Changing a nanobody's side chains against a DUF7683 protein

A tyrosine set in a loop rich in aspartate and glutamate marked the site on the target, a DUF7683 domain-containing protein from Chryseobacterium. The binder was a nanobody. All structures, and the effect of every change on binding, were computed rather than measured.

Target sequence: MKIVRVIEEFRKEDDYLVKEYILNIDPEKILATLDDLILSDDDYPDEIYDSYFLSKSQLKKLVPFMTEGINPNMDKFIYQLSCYEDNG

Starting nanobody: QVQLVESGGGLVQAGGSLRLSCVVSGSYSSPDKMGWYRQAPGKQRELVAAIYRRGLERYVDSVKGRFTISKDNAKKTVYLQMNSLKPEDTADYFCNLKALLLGLGDVWGQGTQVTVSS

Predicted structure:
């Protein structure tokens, strides 16, 4: 099982997912990088499967782990840390 | 407004099967997570299974291999197929959804009771 970590970019107007940015990062590094991240009660530190809103500061900290650049627009978009399983 | 209605609970002998359904009413975008939680008398509510927007599934260890979560987006329904039921699975089962973009932290159903007799 391989977990793909992403930043999801949603348009505030209609919550449409307009883009996702792939992160090359694992749970240990997520927690080390985002030291202000509060996990859901049932989301374990070695999993981090839930979605979490990202602040502009948190986005900037994740840039070194991104495969492509991001130019955040916090006025028009909402950003979430998320993941999915790649079975292929 | 979003409401969750569970069904499919009941009394079953150990080793039997049940299928729980949770129908979501209301108009909204696809949720980040839908799940089944359970609570036995005198115990804290625990996650049983979850399915995320992109299809990732998660199960508590005690139900792995026995329970399967699935969803039908067209029917706005999430299911929990429970096989090889044990008396320790006896609990009130609650459907839950989380939709951060709608400002919905956790939305809960009223629950459906599952009782597994030995």
């Amino acid at each position: 099982m391989k977990i793909v970590r992403v930043i999801e970019e949603f348009r505030k107007e209609d919550d449409y997912l307009v883009k996702e940015y792939i992160l090359n990062i694992d749970p240990e590094k997520i927690l080390a990088t985002l030291d202000d991240l509060i996990l859901s009660d049932d989301d374990y530190p070695d999993e981090i499967y839930d979605s979490y809103f990202l602040s502009k500061s948190q986005l900037k900290k994740l840039v070194p782990f991104m495969t492509e650049g991001i130019n955040p627009n916090m006025d028009k978009f909402i950003y979430q840390l998320s993941c999915y399983e790649d079975n292929g | 407004q979003v409401q969750l209605v569970e069904s499919g609970g009941g009394l079953v002998q150990a080793g039997g099967s049940l299928r729980l359904s949770c129908v979501v009413s209301g108009s909204y975008s696809s949720p980040d997570k839908m799940g089944w939680y359970r609570q036995a008398p005198g115990k804290q509510r625990e996650l049983v299974a979850a399915i995320y927007r992109r299809g990732l599934e998660r199960y508590v260890d005690s139900v792995k291999g026995r329970f399967t979560i699935s969803k039908d987006n067209a029917k706005k329904t999430v299911y929990l197929q429970m096989n090889s039921l044990k008396p320790e699975d006896t609990a009130d089962y609650f459907c839950n959804l989380k939709a951060l973009l709608l400002g919905l932290g956790d939305v809960w159903g009223q629950g459906t009771q599952v009782t597994v007799s030995s």

Numbering runs sequentially along each chain, not by an antibody scheme. At the start, that tyrosine, target Tyr49, lay against Tyr52, Leu56 and Arg58 of the binder's CDR2. Each step was made on the current lead, the best design up to then, and compared with it.

The binder was first altered by D32E in CDR1, and its predicted grip tightened. Asp32 had rested against target Ser51. Glu32 kept that contact and added a hydrogen bond to target Gln80, probably thanks to its extra methylene. Although binder Lys98 lost its salt bridge to target Asp50, the change was carried forward.

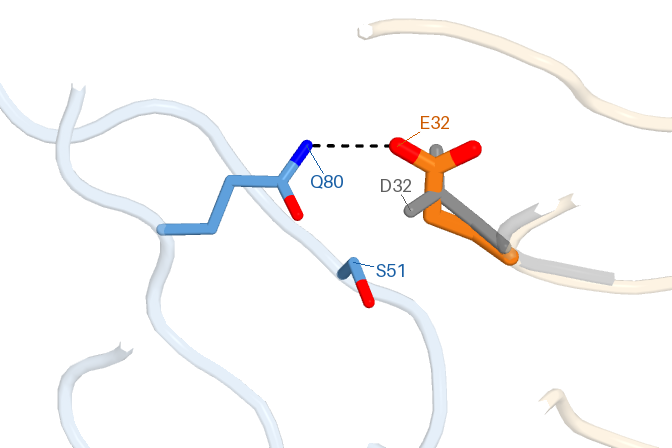
D32E is shown with target Ser51 and Gln80, the old side chain gray, the new one orange and target residues blue. The close-ups each come from a single predicted structure, whose polar contacts are dashed; a bond that most other predictions lack is treated as absent in the text.

With the current lead as the baseline, L101R in CDR3 raised predicted affinity. Leu101 had touched target Phe10 and Gln80. Arg101 retained both, reached Ile78, and formed a salt bridge with Asp15 and a hydrogen bond with Gln80. Its long stem and charged tip seemed to suit a nonpolar patch with an acidic rim. This became the current lead.

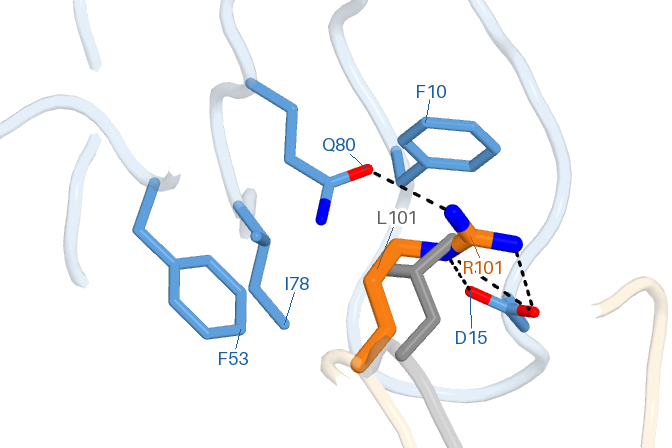
L101R is shown with target Phe10, Asp15, Ile78 and Gln80.

Given L56Y in CDR2, the model expected greatly diminished binding. Leu56 sat against target Ile3 and Tyr49, and tyrosine extended to Met1 and Glu85 as well. The wider contact did not explain the loss, though the ring may have fitted poorly.

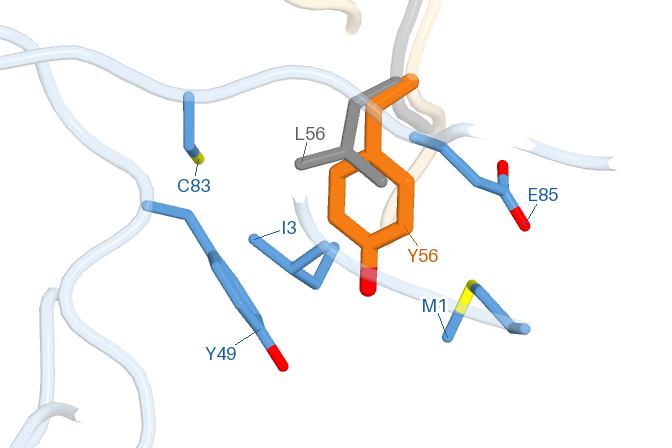
L56Y is shown with target Met1, Ile3, Tyr49 and Glu85.

It was through R53K in CDR2 that the binder was next modified, and its computed affinity fell sharply. Arg53 had formed a salt bridge with target Glu8, whereas lysine found no lasting partner. Positive charge alone was apparently not enough.

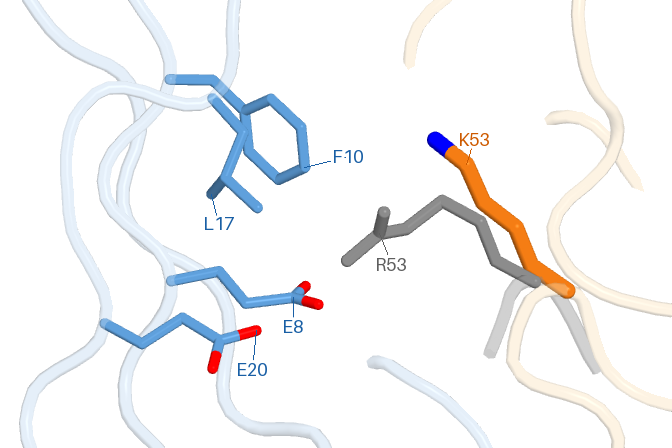
R53K is shown with target Glu8, Phe10, Leu17 and Glu20.

Variant E32Q led to a large predicted loss of affinity. Glutamine formed a hydrogen bond with target Ser51 but gave up glutamate's hold on Gln80, and binder Leu100 left target Phe53. Despite its similar size, the amide seemed a poor substitute for the carboxylate as a partner for Gln80.

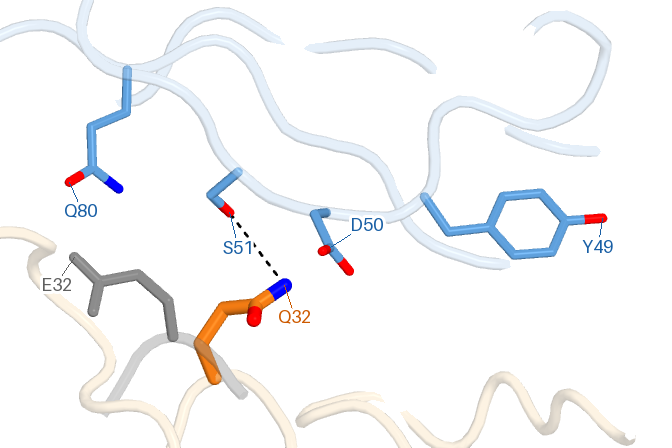
E32Q is shown with target Ser51 and Gln80.

The binder was altered by L56I and R101D together, and its modelled grip loosened greatly. Ile56 kept leucine's partners and spread onto target Cys83, Tyr84 and Glu85. Asp101 lost arginine's contacts and put a negative charge near target Asp15, while binder Glu32 came close to target Glu8. Repulsion was a plausible cause, but neither change was tested alone.

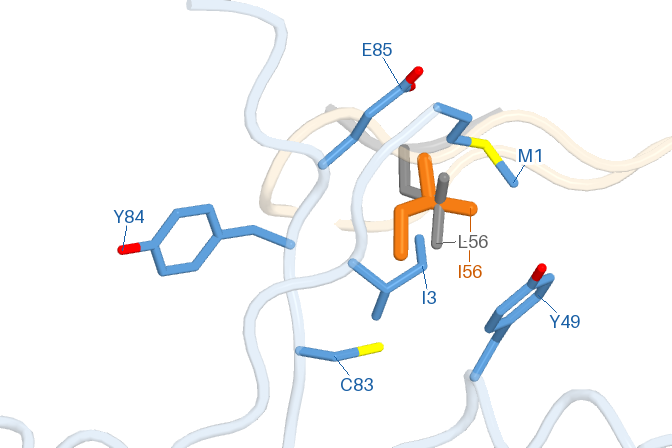
L56I is shown with target Ile3, Tyr49, Cys83, Tyr84 and Glu85.

Against the current lead, Y52L with R53K lowered predicted affinity steeply. Leu52 still lay against target Tyr49 and Asp50 but lacked tyrosine's hydrogen bond to Asp50. Lys53 kept the salt bridge to target Glu8 this time. Since R53K alone had already been very costly, the share due to Y52L remained unknown.

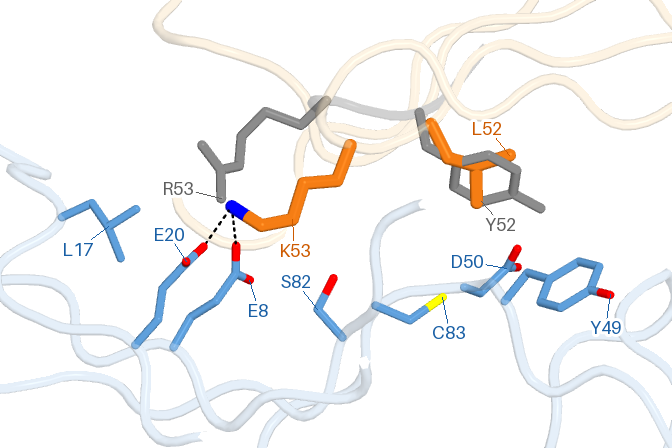
Y52L and R53K are shown with target Glu8, Tyr49 and Asp50.

Given K33Y in CDR1, binding was expected to diminish. Lys33 had formed salt bridges with target Asp42 and Asp50, which tyrosine only grazed, and binder Tyr52 lost its hydrogen bond to Asp50. A neutral ring probably could not replace a positive charge between these carboxylates.

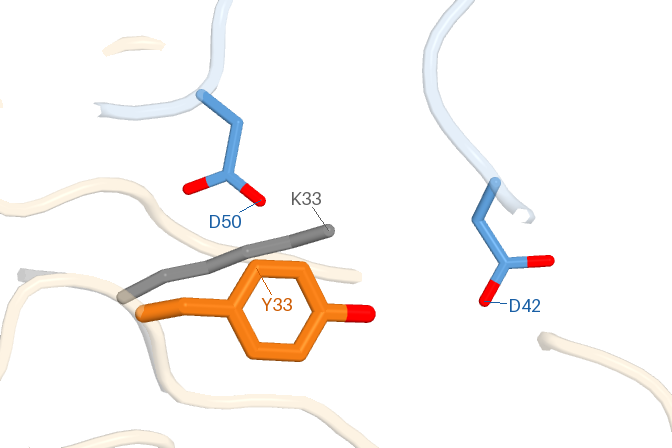
K33Y is shown with target Asp42 and Asp50.

The binder was modified through S29H in CDR1, and its predicted affinity held about steady. Histidine stayed against target Asp15 without serine's hydrogen bond, suggesting that this bond mattered little. The current lead was unchanged.

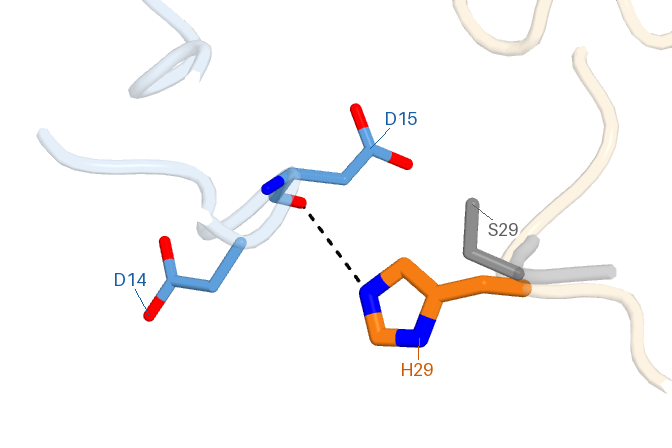
S29H is shown with target Asp14 and Asp15.

The variant combining S29G in CDR1 with L102S in CDR3 gave a predicted gain in affinity. Gly29 let go of target Asp15, and neither leucine nor serine at 102 held a steady contact. Elsewhere, binder Arg53 met target Phe10, binder Arg54 bridged to target Glu8, and binder Arg101 reached target Phe53. The loops may have settled differently, though neither change could be credited alone. Both were carried forward.

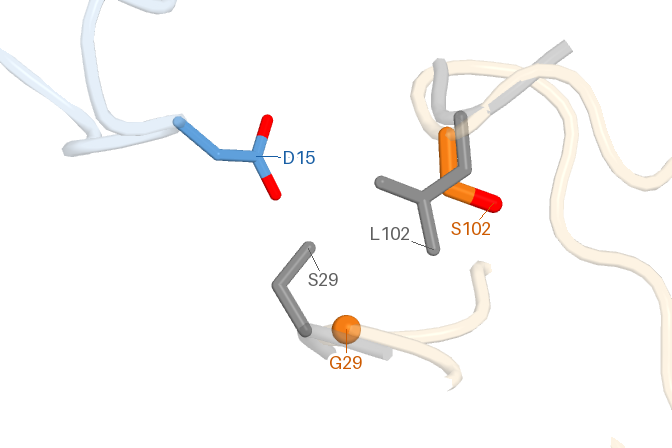
S29G and L102S are shown with target Asp15.

The binder was altered by R53L and L56F, which loosened its predicted grip. Leu53 lost the salt bridge to target Glu8 and only brushed Phe10. Phe56 kept target Ile3 and Tyr49 and added Glu85. Losing arginine may have contributed, but the effects could not be separated.

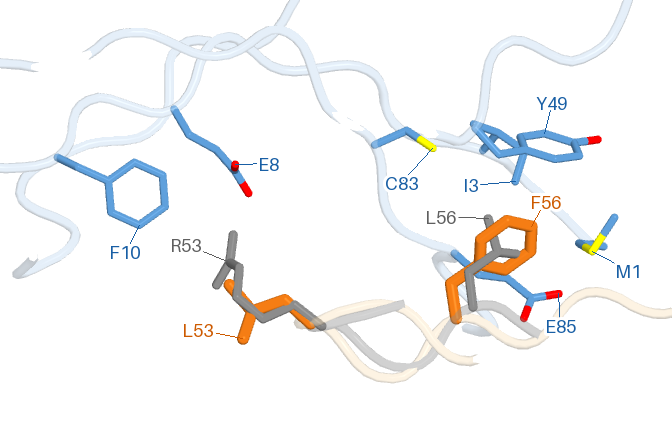
R53L and L56F are shown with target Ile3, Glu8, Phe10, Tyr49 and Glu85.

Relative to the current lead, the reversion R101L lowered computed affinity. Leucine touched target Phe10, Asp15 and Ile78, but lost Phe53, the salt bridge to Asp15 and the hydrogen bond to Gln80. This supported the idea that arginine's polar tip added something to nonpolar contact.

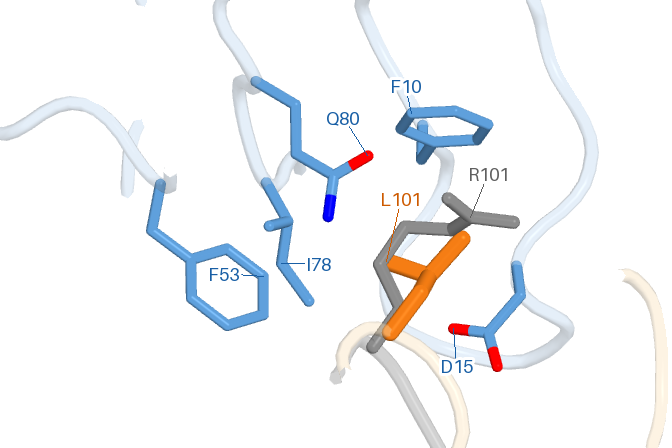
R101L is shown with target Phe10, Asp15, Phe53, Ile78 and Gln80.

Given R53K again, now on the newer lead, the model expected much weaker binding. Lysine kept the bridge to target Glu8 and formed hydrogen bonds with Ser51 and Ser82. However, it left Phe10, and binder Arg54 lost its own bridge to Glu8. Arginine's reach and flat guanidinium group therefore seemed to matter beyond its charge.

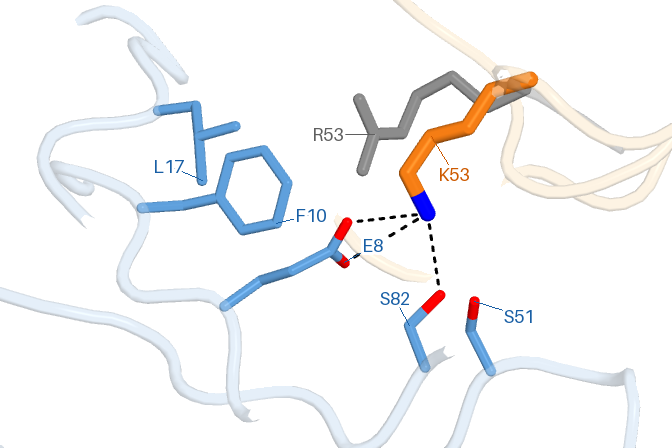
R53K is shown with target Glu8, Phe10, Ser51 and Ser82.

It was through S30G in CDR1 that the binder was then modified, and its predicted affinity fell. Serine and glycine both only skimmed target Asp15, so direct contacts offered no explanation. Binder Arg101 did lose target Phe53, hinting at an indirect effect.

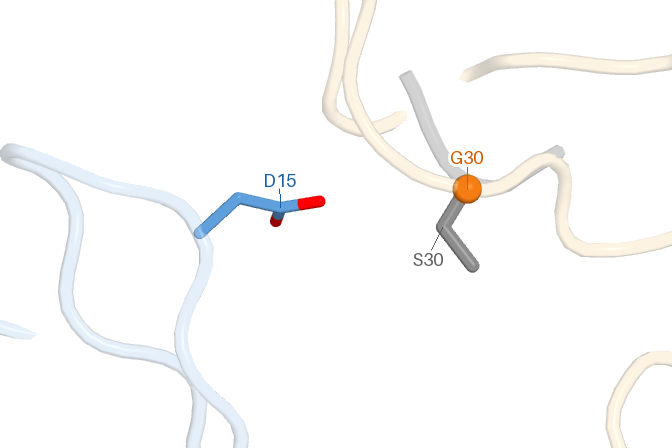
S30G is shown with target Asp15.

The variant pairing S30L with R58F brought a large predicted loss of affinity. Leu30 had no stable contact. Phe58 lay against target Tyr44, Glu47 and Tyr49, but lacked arginine's salt bridge to Glu47 and its hydrogen bond to the Asp42 backbone. The acidic loop probably favored arginine, although S30L may have shared the blame.

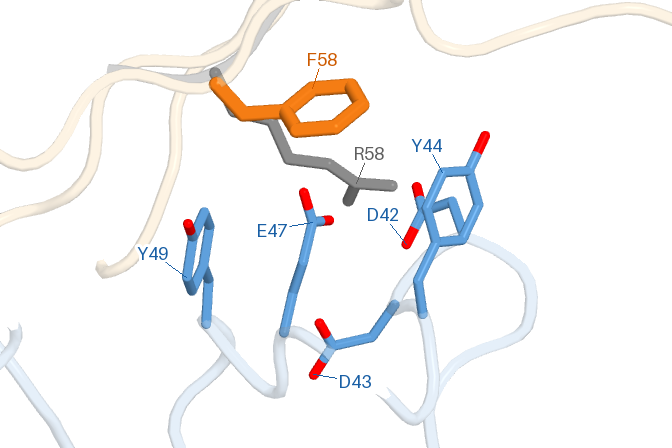
R58F is shown with target Asp42, Tyr44, Glu47 and Tyr49.

The binder was altered by L56T, and its modelled grip became far looser. Threonine lost leucine's contacts with target Ile3 and Tyr49 and scarcely reached Tyr84 and Glu85. It was probably too short and polar for this patch.

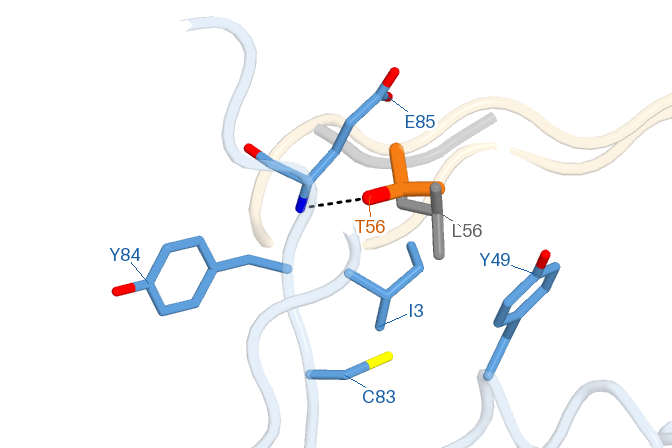
L56T is shown with target Ile3, Tyr49, Tyr84 and Glu85.

With the current lead as the baseline, S30P plus R101N greatly lowered predicted affinity. Pro30 lost serine's faint touch on target Asp15. Asn101 kept target Phe10 and the hydrogen bond to Gln80, but lost Phe53, Ile78 and the salt bridge to Asp15. Either the shorter, neutral side chain or proline's constraint on CDR1 could have contributed.

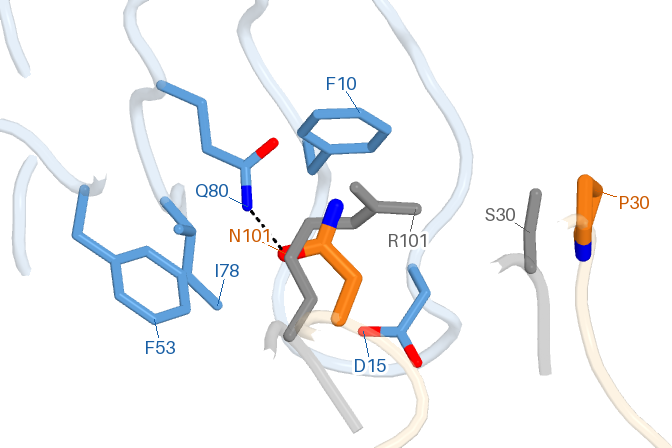
S30P and R101N are shown with target Phe10, Asp15, Phe53, Ile78 and Gln80.

The best design overall carried S29G, D32E, L101R and L102S. It was predicted to bind far better than the starting nanobody, and its interface was modelled with confidence.

Final nanobody: QVQLVESGGGLVQAGGSLRLSCVVSGSYGSPEKMGWYRQAPGKQRELVAAIYRRGLERYVDSVKGRFTISKDNAKKTVYLQMNSLKPEDTADYFCNLKALRSGLGDVWGQGTQVTVSS

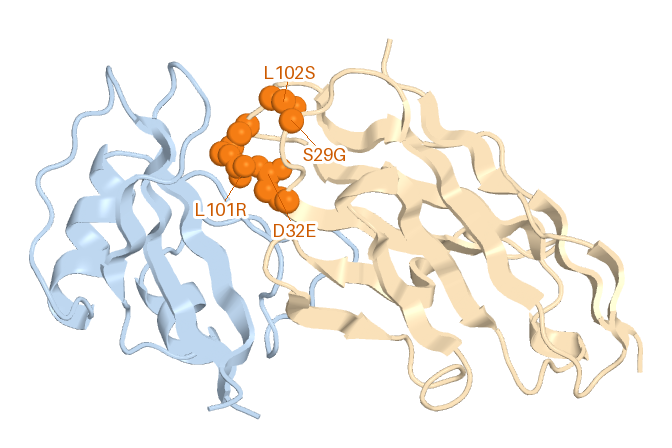
The final complex is shown with the target pale blue, the binder pale orange and the side chains that differ from the start as orange spheres.

The predictions favored a binder that met this acidic surface with well-placed positive charges: Lys33 for target Asp42 and Asp50, Arg53 for target Glu8, Arg54 for target Glu8 and Glu20, Arg58 for target Glu47, and Arg101 for target Asp15. At binder positions 53 and 101 they preferred arginine, which also lay against target Phe10. They favored glutamate at 32 to reach target Gln80, and leucine at 56 against target Ile3 and Tyr49, with binder Tyr52 and Tyr37 supplying hydrogen bonds to the acidic loop. Binder Gly29 and Ser102 were favored as a pair, despite having no steady contacts.

The predictions argued against lysine at binder position 53, glutamine at 32, tyrosine or threonine at 56, glycine at 30, and trading salt bridges for nonpolar or aromatic contact. Less certainly, they warned against an acid beside target Asp15. Touching more of the target did not by itself improve predicted binding.